Mutating a nanobody against Helicobacter subtilisin-like protease 2

The surface that this nanobody covers on Helicobacter subtilisin-like protease 2 is built from helices. It mixes aliphatic and aromatic side chains with polar and charged ones, so a binder meets quite different chemistry within a short distance. All structures and effects described here come from computation, and none has been measured in the laboratory.

The target sequence, which may be one domain of the protein, is: MKVKEGINPQQEFNKLKQEYWQQESVYSLYLKESKRNLYGCRDIATRHQFFIDRMRAYKPLSDIYLRLREFSKRHKIAMHQIRESFEKFRRTHNNTLTSVRRYEVKIQKIKEGRSPSDWD

The starting nanobody is: EVQLVESGGGLVQPGGSLRLSCAASGFTFIVYTMSWVRQAPGKGLEWIGRIDFIGTTKYNPSLQSLVTISRDNSKNTLYLQMNSLRAEDTATYYCARSFGPGPNLDYWGQGTTVTVSS

Computed backbone of the complex, before any changes:
Amino acid sequence: MKVKEGINPQQEFNKLKQEYWQQESVYSLYLKESKRNLYGCRDIATRHQFFIDRMRAYKPLSDIYLRLREFSKRHKIAMHQIRESFEKFRRTHNNTLTSVRRYEVKIQKIKEGRSPSDWD
Amino acid sequence: EVQLVESGGGLVQPGGSLRLSCAASGFTFIVYTMSWVRQAPGKGLEWIGRIDFIGTTKYNPSLQSLVTISRDNSKNTLYLQMNSLRAEDTATYYCARSFGPGPNLDYWGQGTTVTVSS
């Protein structure tokens, strides 16, 4: 086992790949729990915060994916399985972003329509 | 069945330090927000702080300099580090969980008692 410049590229890629699958599992579980806990919730502000929290939950997964992509590109190591996996979650994240924006609009309309000055 | 079991309480001298643990089971710990709450004898509940699923903490401002909340997701365990303990920190310490942004703590442990006395 040697260590001059450091790390065998394949060994380092395998470590990053391991981290990706760990974060994918966490994000997937988070999404399931978020959906379950949001079920039946009618409060607009609470729903908005749930989507903001989903947006934040994506970051650890996206961070490790970007590191893997850069490493794969630099060292010419294939990562098709990871790329396919990430594309599914990227689409989910884009839907989450759309929901965040939609609920921001709903909240603003409620404030405008529920102002005491509006009722008087 | 959701279970939260606190441990690490006991008798400690003023000025001392103590680390409490909360062992979690029966739910997906890693995606839940975890909180610490305490109750001094004869008093109401006092919120200490929380740690969310990615490790972001928020503390009661009056306790912020004295406590640190951490979690070890590989062990399904929540921790409360307390320093510079005083007699007024004598209380039963509870862990509790919530999901998402709401203040609702839906499951609580039975608590562990800390007594600060010379």

Residues are numbered sequentially along each chain, without an antibody numbering scheme. Each variant is made from, and compared with, the baseline, meaning the best design so far. The mutations fall in the nanobody's three binding loops, CDR1, CDR2 and CDR3.

The first variant combines V31A in CDR1 with P101L in CDR3, and it is predicted to bind worse than the start. Alanine trims a branched hydrophobic side chain, while leucine adds bulk and releases the backbone from proline's ring. Neither the start nor this variant can be placed reliably on the target, so contacts cannot explain the result.

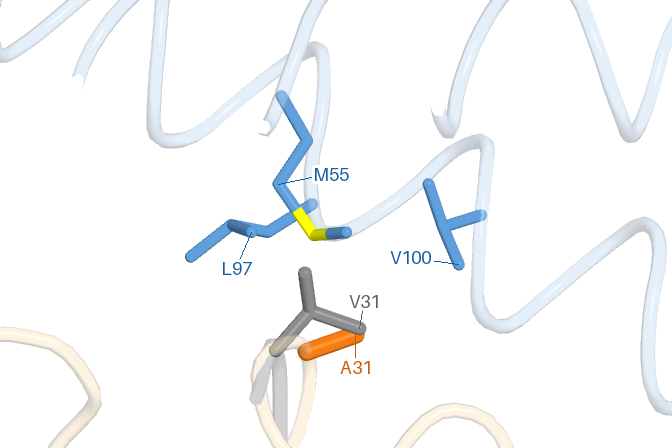
V31A is shown near target M55, L97 and V100, with the old binder laid onto the new pose, the old side chain gray, the new one orange and target residues blue. Here and below, any dashes link polar atoms that lie close in one sampled model; some don't hold up in repeat predictions, and the text doesn't count them.

Y32R in CDR1 together with D52Q in CDR2 is expected to reduce affinity. The pair makes the nanobody more positive, adding a basic group and removing an acidic one. Its position on the target remains uncertain, and the two effects cannot be separated.

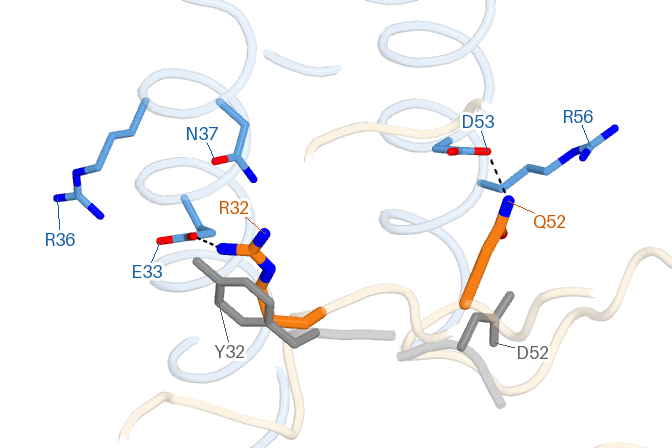
Y32R and D52Q are shown with target E33, R36, N37, D53 and R56.

With F99Y in CDR3, the nanobody is less likely to bind, by the model. The mutation adds only a hydroxyl to the ring, but without a dependable structure there is no telling what that group meets.

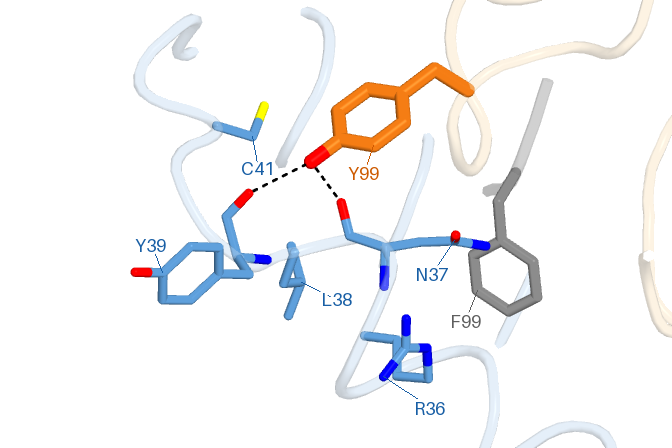
F99Y appears near target R36, N37, L38, Y39 and C41, with the old binder laid onto the new pose.

I54D and T56E, both in CDR2, are predicted to destabilize the complex. Two acids replace a hydrophobic and a small polar side chain. Charges are costly to bury, although the binding geometry is too uncertain to say whether that happens here.

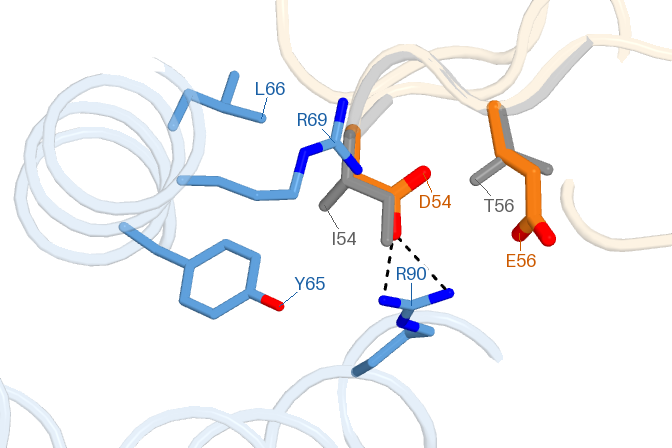
I54D and T56E appear near target Y65, L66, R69 and R90, with the old binder superimposed on the new pose.

Pairing F99L with P101Q in CDR3 gives a variant predicted to bind worse. The loop gives up both an aromatic ring and a backbone constraint, and again there are no trustworthy contacts to interpret.

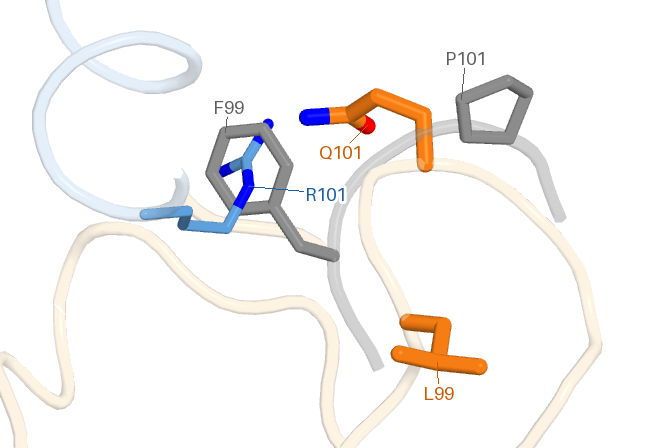
F99L and P101Q are drawn with target R101, with the old binder laid onto the new pose.

F53L in CDR2 is expected to reduce affinity. Leucine is still hydrophobic, so the size or flatness of the ring may matter, but no settled structure backs that inference.

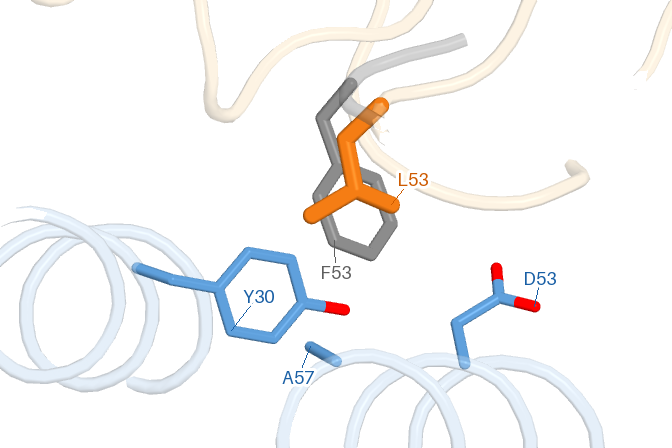
F53L is shown with target Y30, D53 and A57.

F99V in CDR3 makes binding less likely, by the model, and leaves the placement unresolved. Tyrosine and valine each fall short as single mutations here, which suggests a preference for phenylalanine itself. The start is still the baseline.

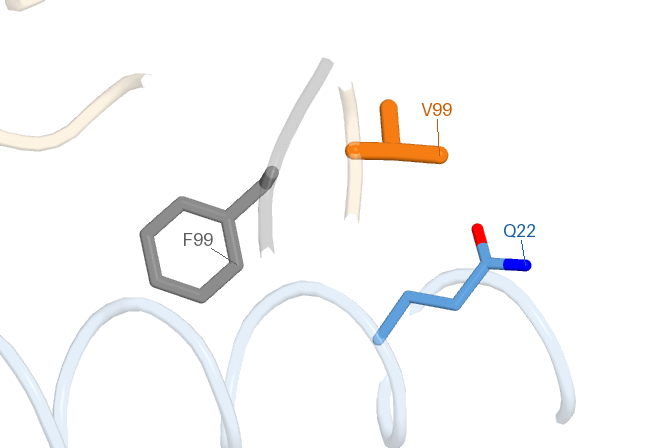
F99V appears near target Q22, with the old binder superimposed on the new pose.

Y32F in CDR1 is predicted to bind far better. The nanobody now takes a defined position, with its F32 resting against target E33. The only chemical difference is the loss of a hydroxyl, so that group may fit poorly at the tip of a rigid ring in this spot. This is an inference, since the tyrosine has no reliable contacts for comparison. Y32F is carried forward as the new baseline.

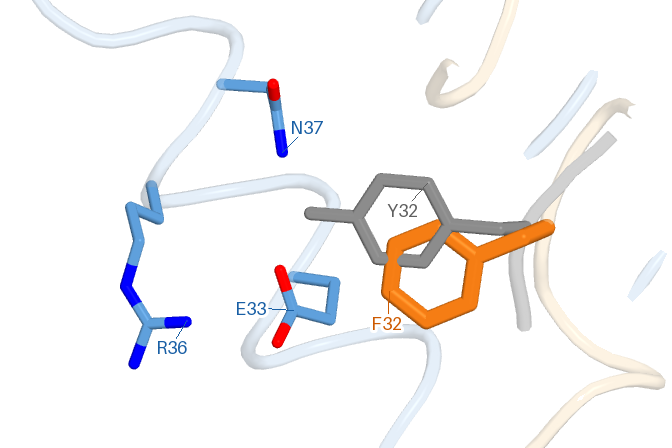
Y32F is shown with target E33, R36 and N37.

P101S and G102S, neighbors in CDR3, are together expected to enhance affinity. Binder P101 lies against target Q49 and F50. S101 gives up F50 but keeps the Q49 contact, hydrogen bonds to Q49 and D53, and also bonds to D53 through its backbone. Serine plausibly suits this polar patch because it has a hydroxyl and a backbone NH, both of which proline lacks. Binder position 102 has no consistent contact before or after.

The other loops adjust as well. Binder V31 gains target E33, binder I54 gains target P60, and binder F53 trades target R56 for V26. The contacts point toward S101, but the pair shares the credit, and both mutations join Y32F in the baseline.

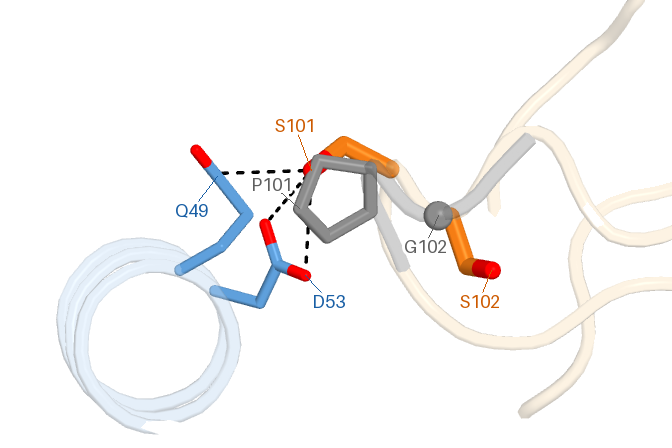
P101S and G102S are drawn with target Q49 and D53, with the old binder laid onto the new pose.

G100E in CDR3 is predicted to destabilize the complex severely. The glycine only grazes target Y30 and D53, and with glutamate the nanobody loses its defined position. There may be no room for a side chain, the new charge may repel D53, or the loop may need a backbone shape that favors glycine. A residue can matter even when it makes little contact.

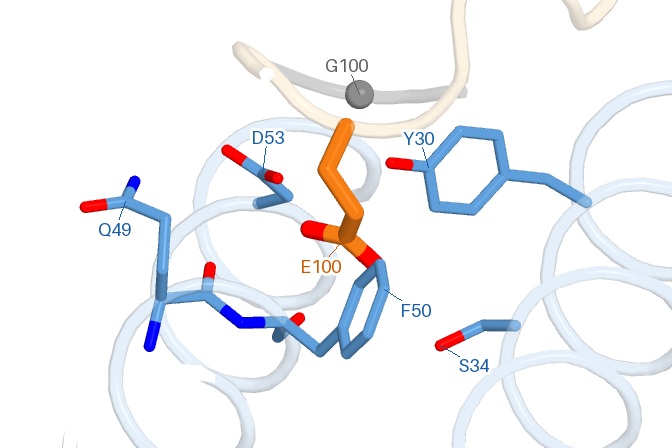
G100E is shown with target Y30, S34, Q49, F50 and D53, with the variant laid onto the earlier pose.

A variant with F53M in CDR2 and S101T in CDR3 is far less likely to bind, by the model. Binder F53 touches target V26, Y30 and A57, whereas methionine keeps Y30 and A57 but loses V26. Binder T101 retains serine's hydrogen bonds and also presses against target D53. The missing ring or crowding by threonine's methyl could be responsible, but these modest changes do not fully explain so large a drop.

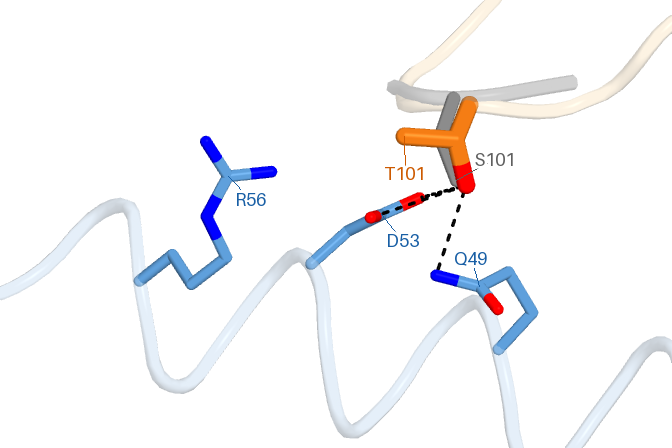
S101T is shown with target Q49, D53 and R56.

V31I in CDR1 with I54V in CDR2 leaves predicted affinity essentially unchanged. Binder position 31 still sits against target L29, Y30 and E33, and position 54 still reaches target P60. Both swaps keep a branched hydrophobic side chain, which may be all these contacts need. The baseline stays as it is.

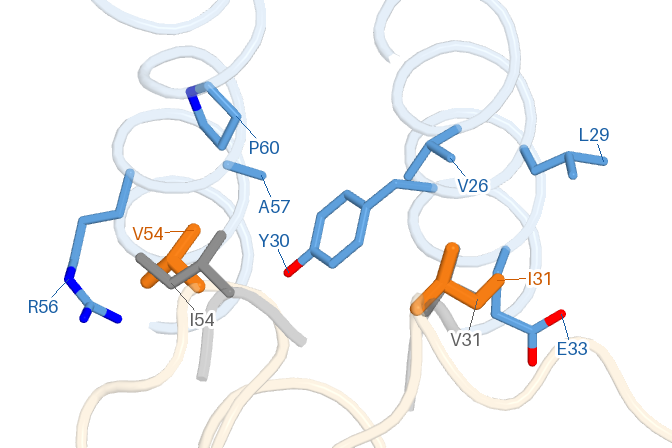
V31I and I54V appear with target V26, L29, Y30, E33, R56, A57 and P60.

S101G in CDR3 is expected to reduce affinity. Glycine keeps the backbone hydrogen bond to target D53 but loses the side-chain bonds to Q49 and D53, along with the packing against Q49. A new contact between binder S102 and target F50 does not make up the difference. This single mutation suggests that the serine side chain contributes, although glycine's flexibility may also carry a cost.

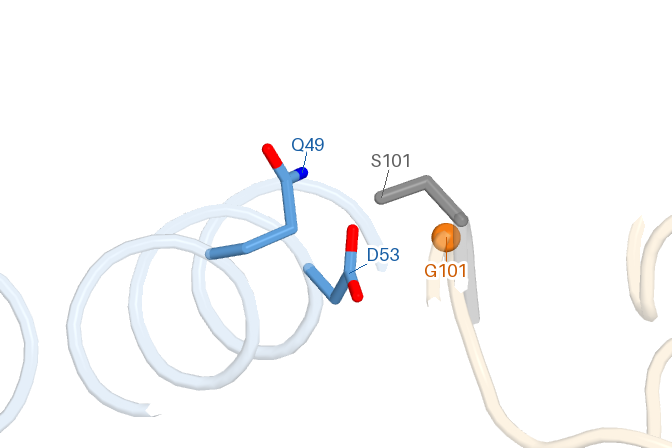
S101G is shown with target Q49 and D53.

With V31I alone in CDR1, the nanobody is predicted to bind about as well as the baseline. Isoleucine meets the same target residues as valine, L29, Y30 and E33, so its extra carbon seems to add little. A hydrogen bond appears between binder T56 and target R56 without evident benefit, and the mutation is not kept.

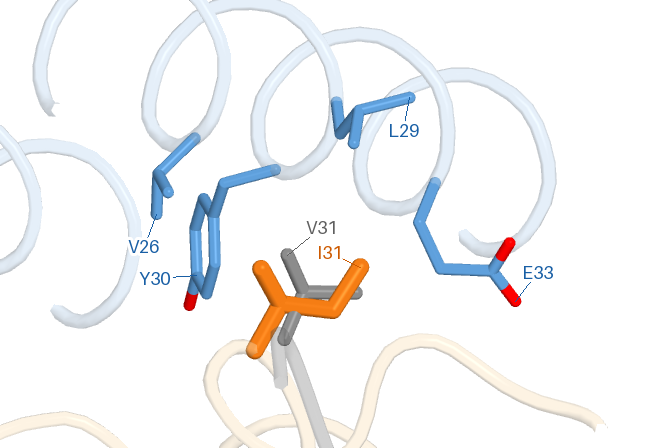
V31I is drawn with target V26, L29, Y30 and E33.

F32R in CDR1 plus I54L in CDR2 is predicted to have little effect on the stability of the complex. Binder R32 lies along target E33, as phenylalanine does, and adds a salt bridge to it. Binder L54 keeps target P60 and picks up R56, which also hydrogen bonds to binder T56. The cost of stripping water from charged groups may offset the new interactions, or the two mutations may cancel. Neither is carried forward.

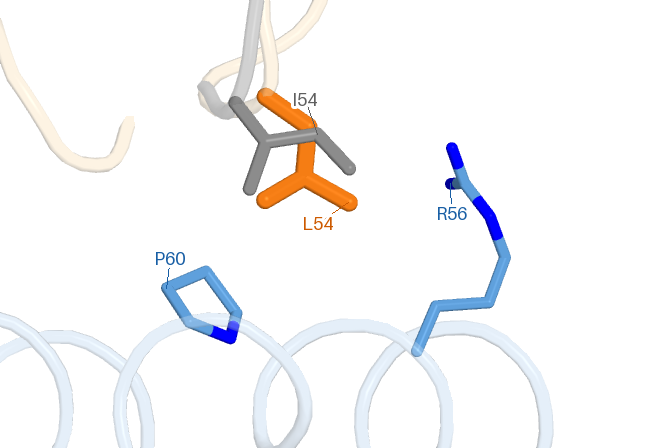
I54L is shown with target R56 and P60.

S101Y in CDR3 is expected to reduce affinity sharply. Tyrosine keeps the backbone bond to target D53 and still touches Q49, and it now packs against and hydrogen bonds to target R56. Serine's side-chain bonds to Q49 and D53 are gone, probably because the ring carries the hydroxyl too far out. Glycine loses those bonds at a smaller cost, so bulk is likely an added problem.

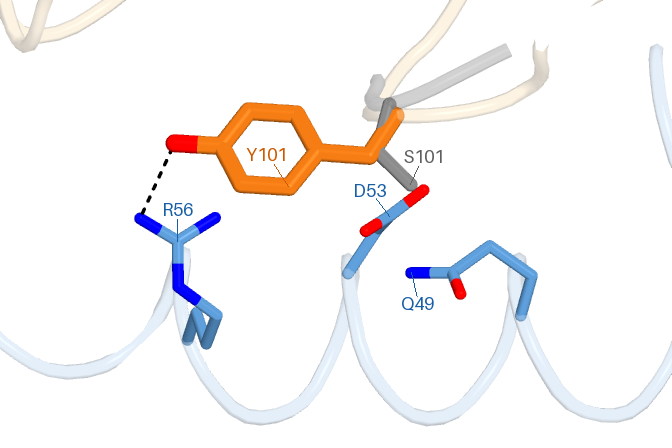
S101Y appears with target Q49, D53 and R56.

Combining F32N in CDR1 with F99R in CDR3 gives a variant predicted to bind far worse. In the baseline, binder F32 touches target E33, while binder F99 nestles among target Y30, E33, S34, N37 and F50. With both rings replaced, the nanobody can no longer be placed reliably. Arginine may be a poor match for the aromatic neighbors of position 99, but its effect cannot be separated from that of F32N.

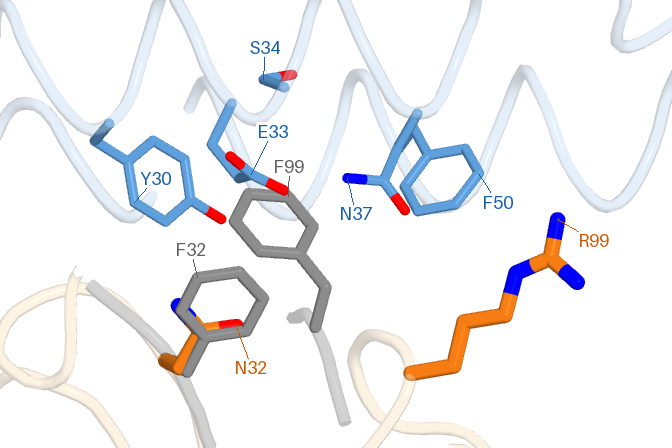
F99R and F32N are shown with target Y30, E33, S34, N37 and F50, with the variant laid onto the earlier pose.

The best design overall carries Y32F, P101S and G102S. It is predicted to bind far better than the start, and its interface is modelled with moderate confidence.

Its sequence is: EVQLVESGGGLVQPGGSLRLSCAASGFTFIVFTMSWVRQAPGKGLEWIGRIDFIGTTKYNPSLQSLVTISRDNSKNTLYLQMNSLRAEDTATYYCARSFGSSPNLDYWGQGTTVTVSS

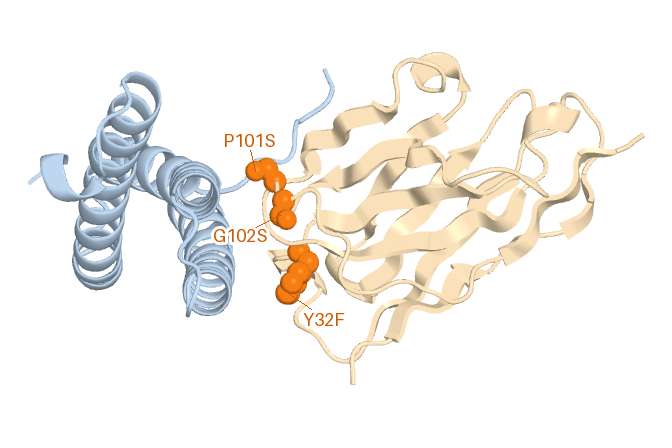
The whole final complex is shown with the target pale blue, the binder pale orange and the side chains that differ from the start as orange spheres.

Against this target, the predictions favor phenylalanines at binder positions 53 and 99, both touching target Y30. F53 also covers target V26 and A57, and F99 reaches target E33, S34, N37 and F50. Every variant that replaces either ring is predicted to bind worse. At binder position 32, facing target E33, phenylalanine is strongly favored over tyrosine. Arginine is tolerated there alongside I54L, though it is unfavorable alongside D52Q in the starting design.

Around these rings, binder T28 and I30 touch target L29 and V26 respectively, but neither is tested by mutation. Binder positions 31 and 54 accept the similar branched hydrophobic side chains tried. For the polar patch at target Q49 and D53, the predictions favor a small hydrogen-bonding serine at binder position 101, modelled between G100 and S102. They argue against glutamate at 100, a bulky ring or no side chain at 101, and the acidic pair at 54 and 56 tried in the starting design. Added contacts with target R56 bring no predicted gain in any variant that makes them.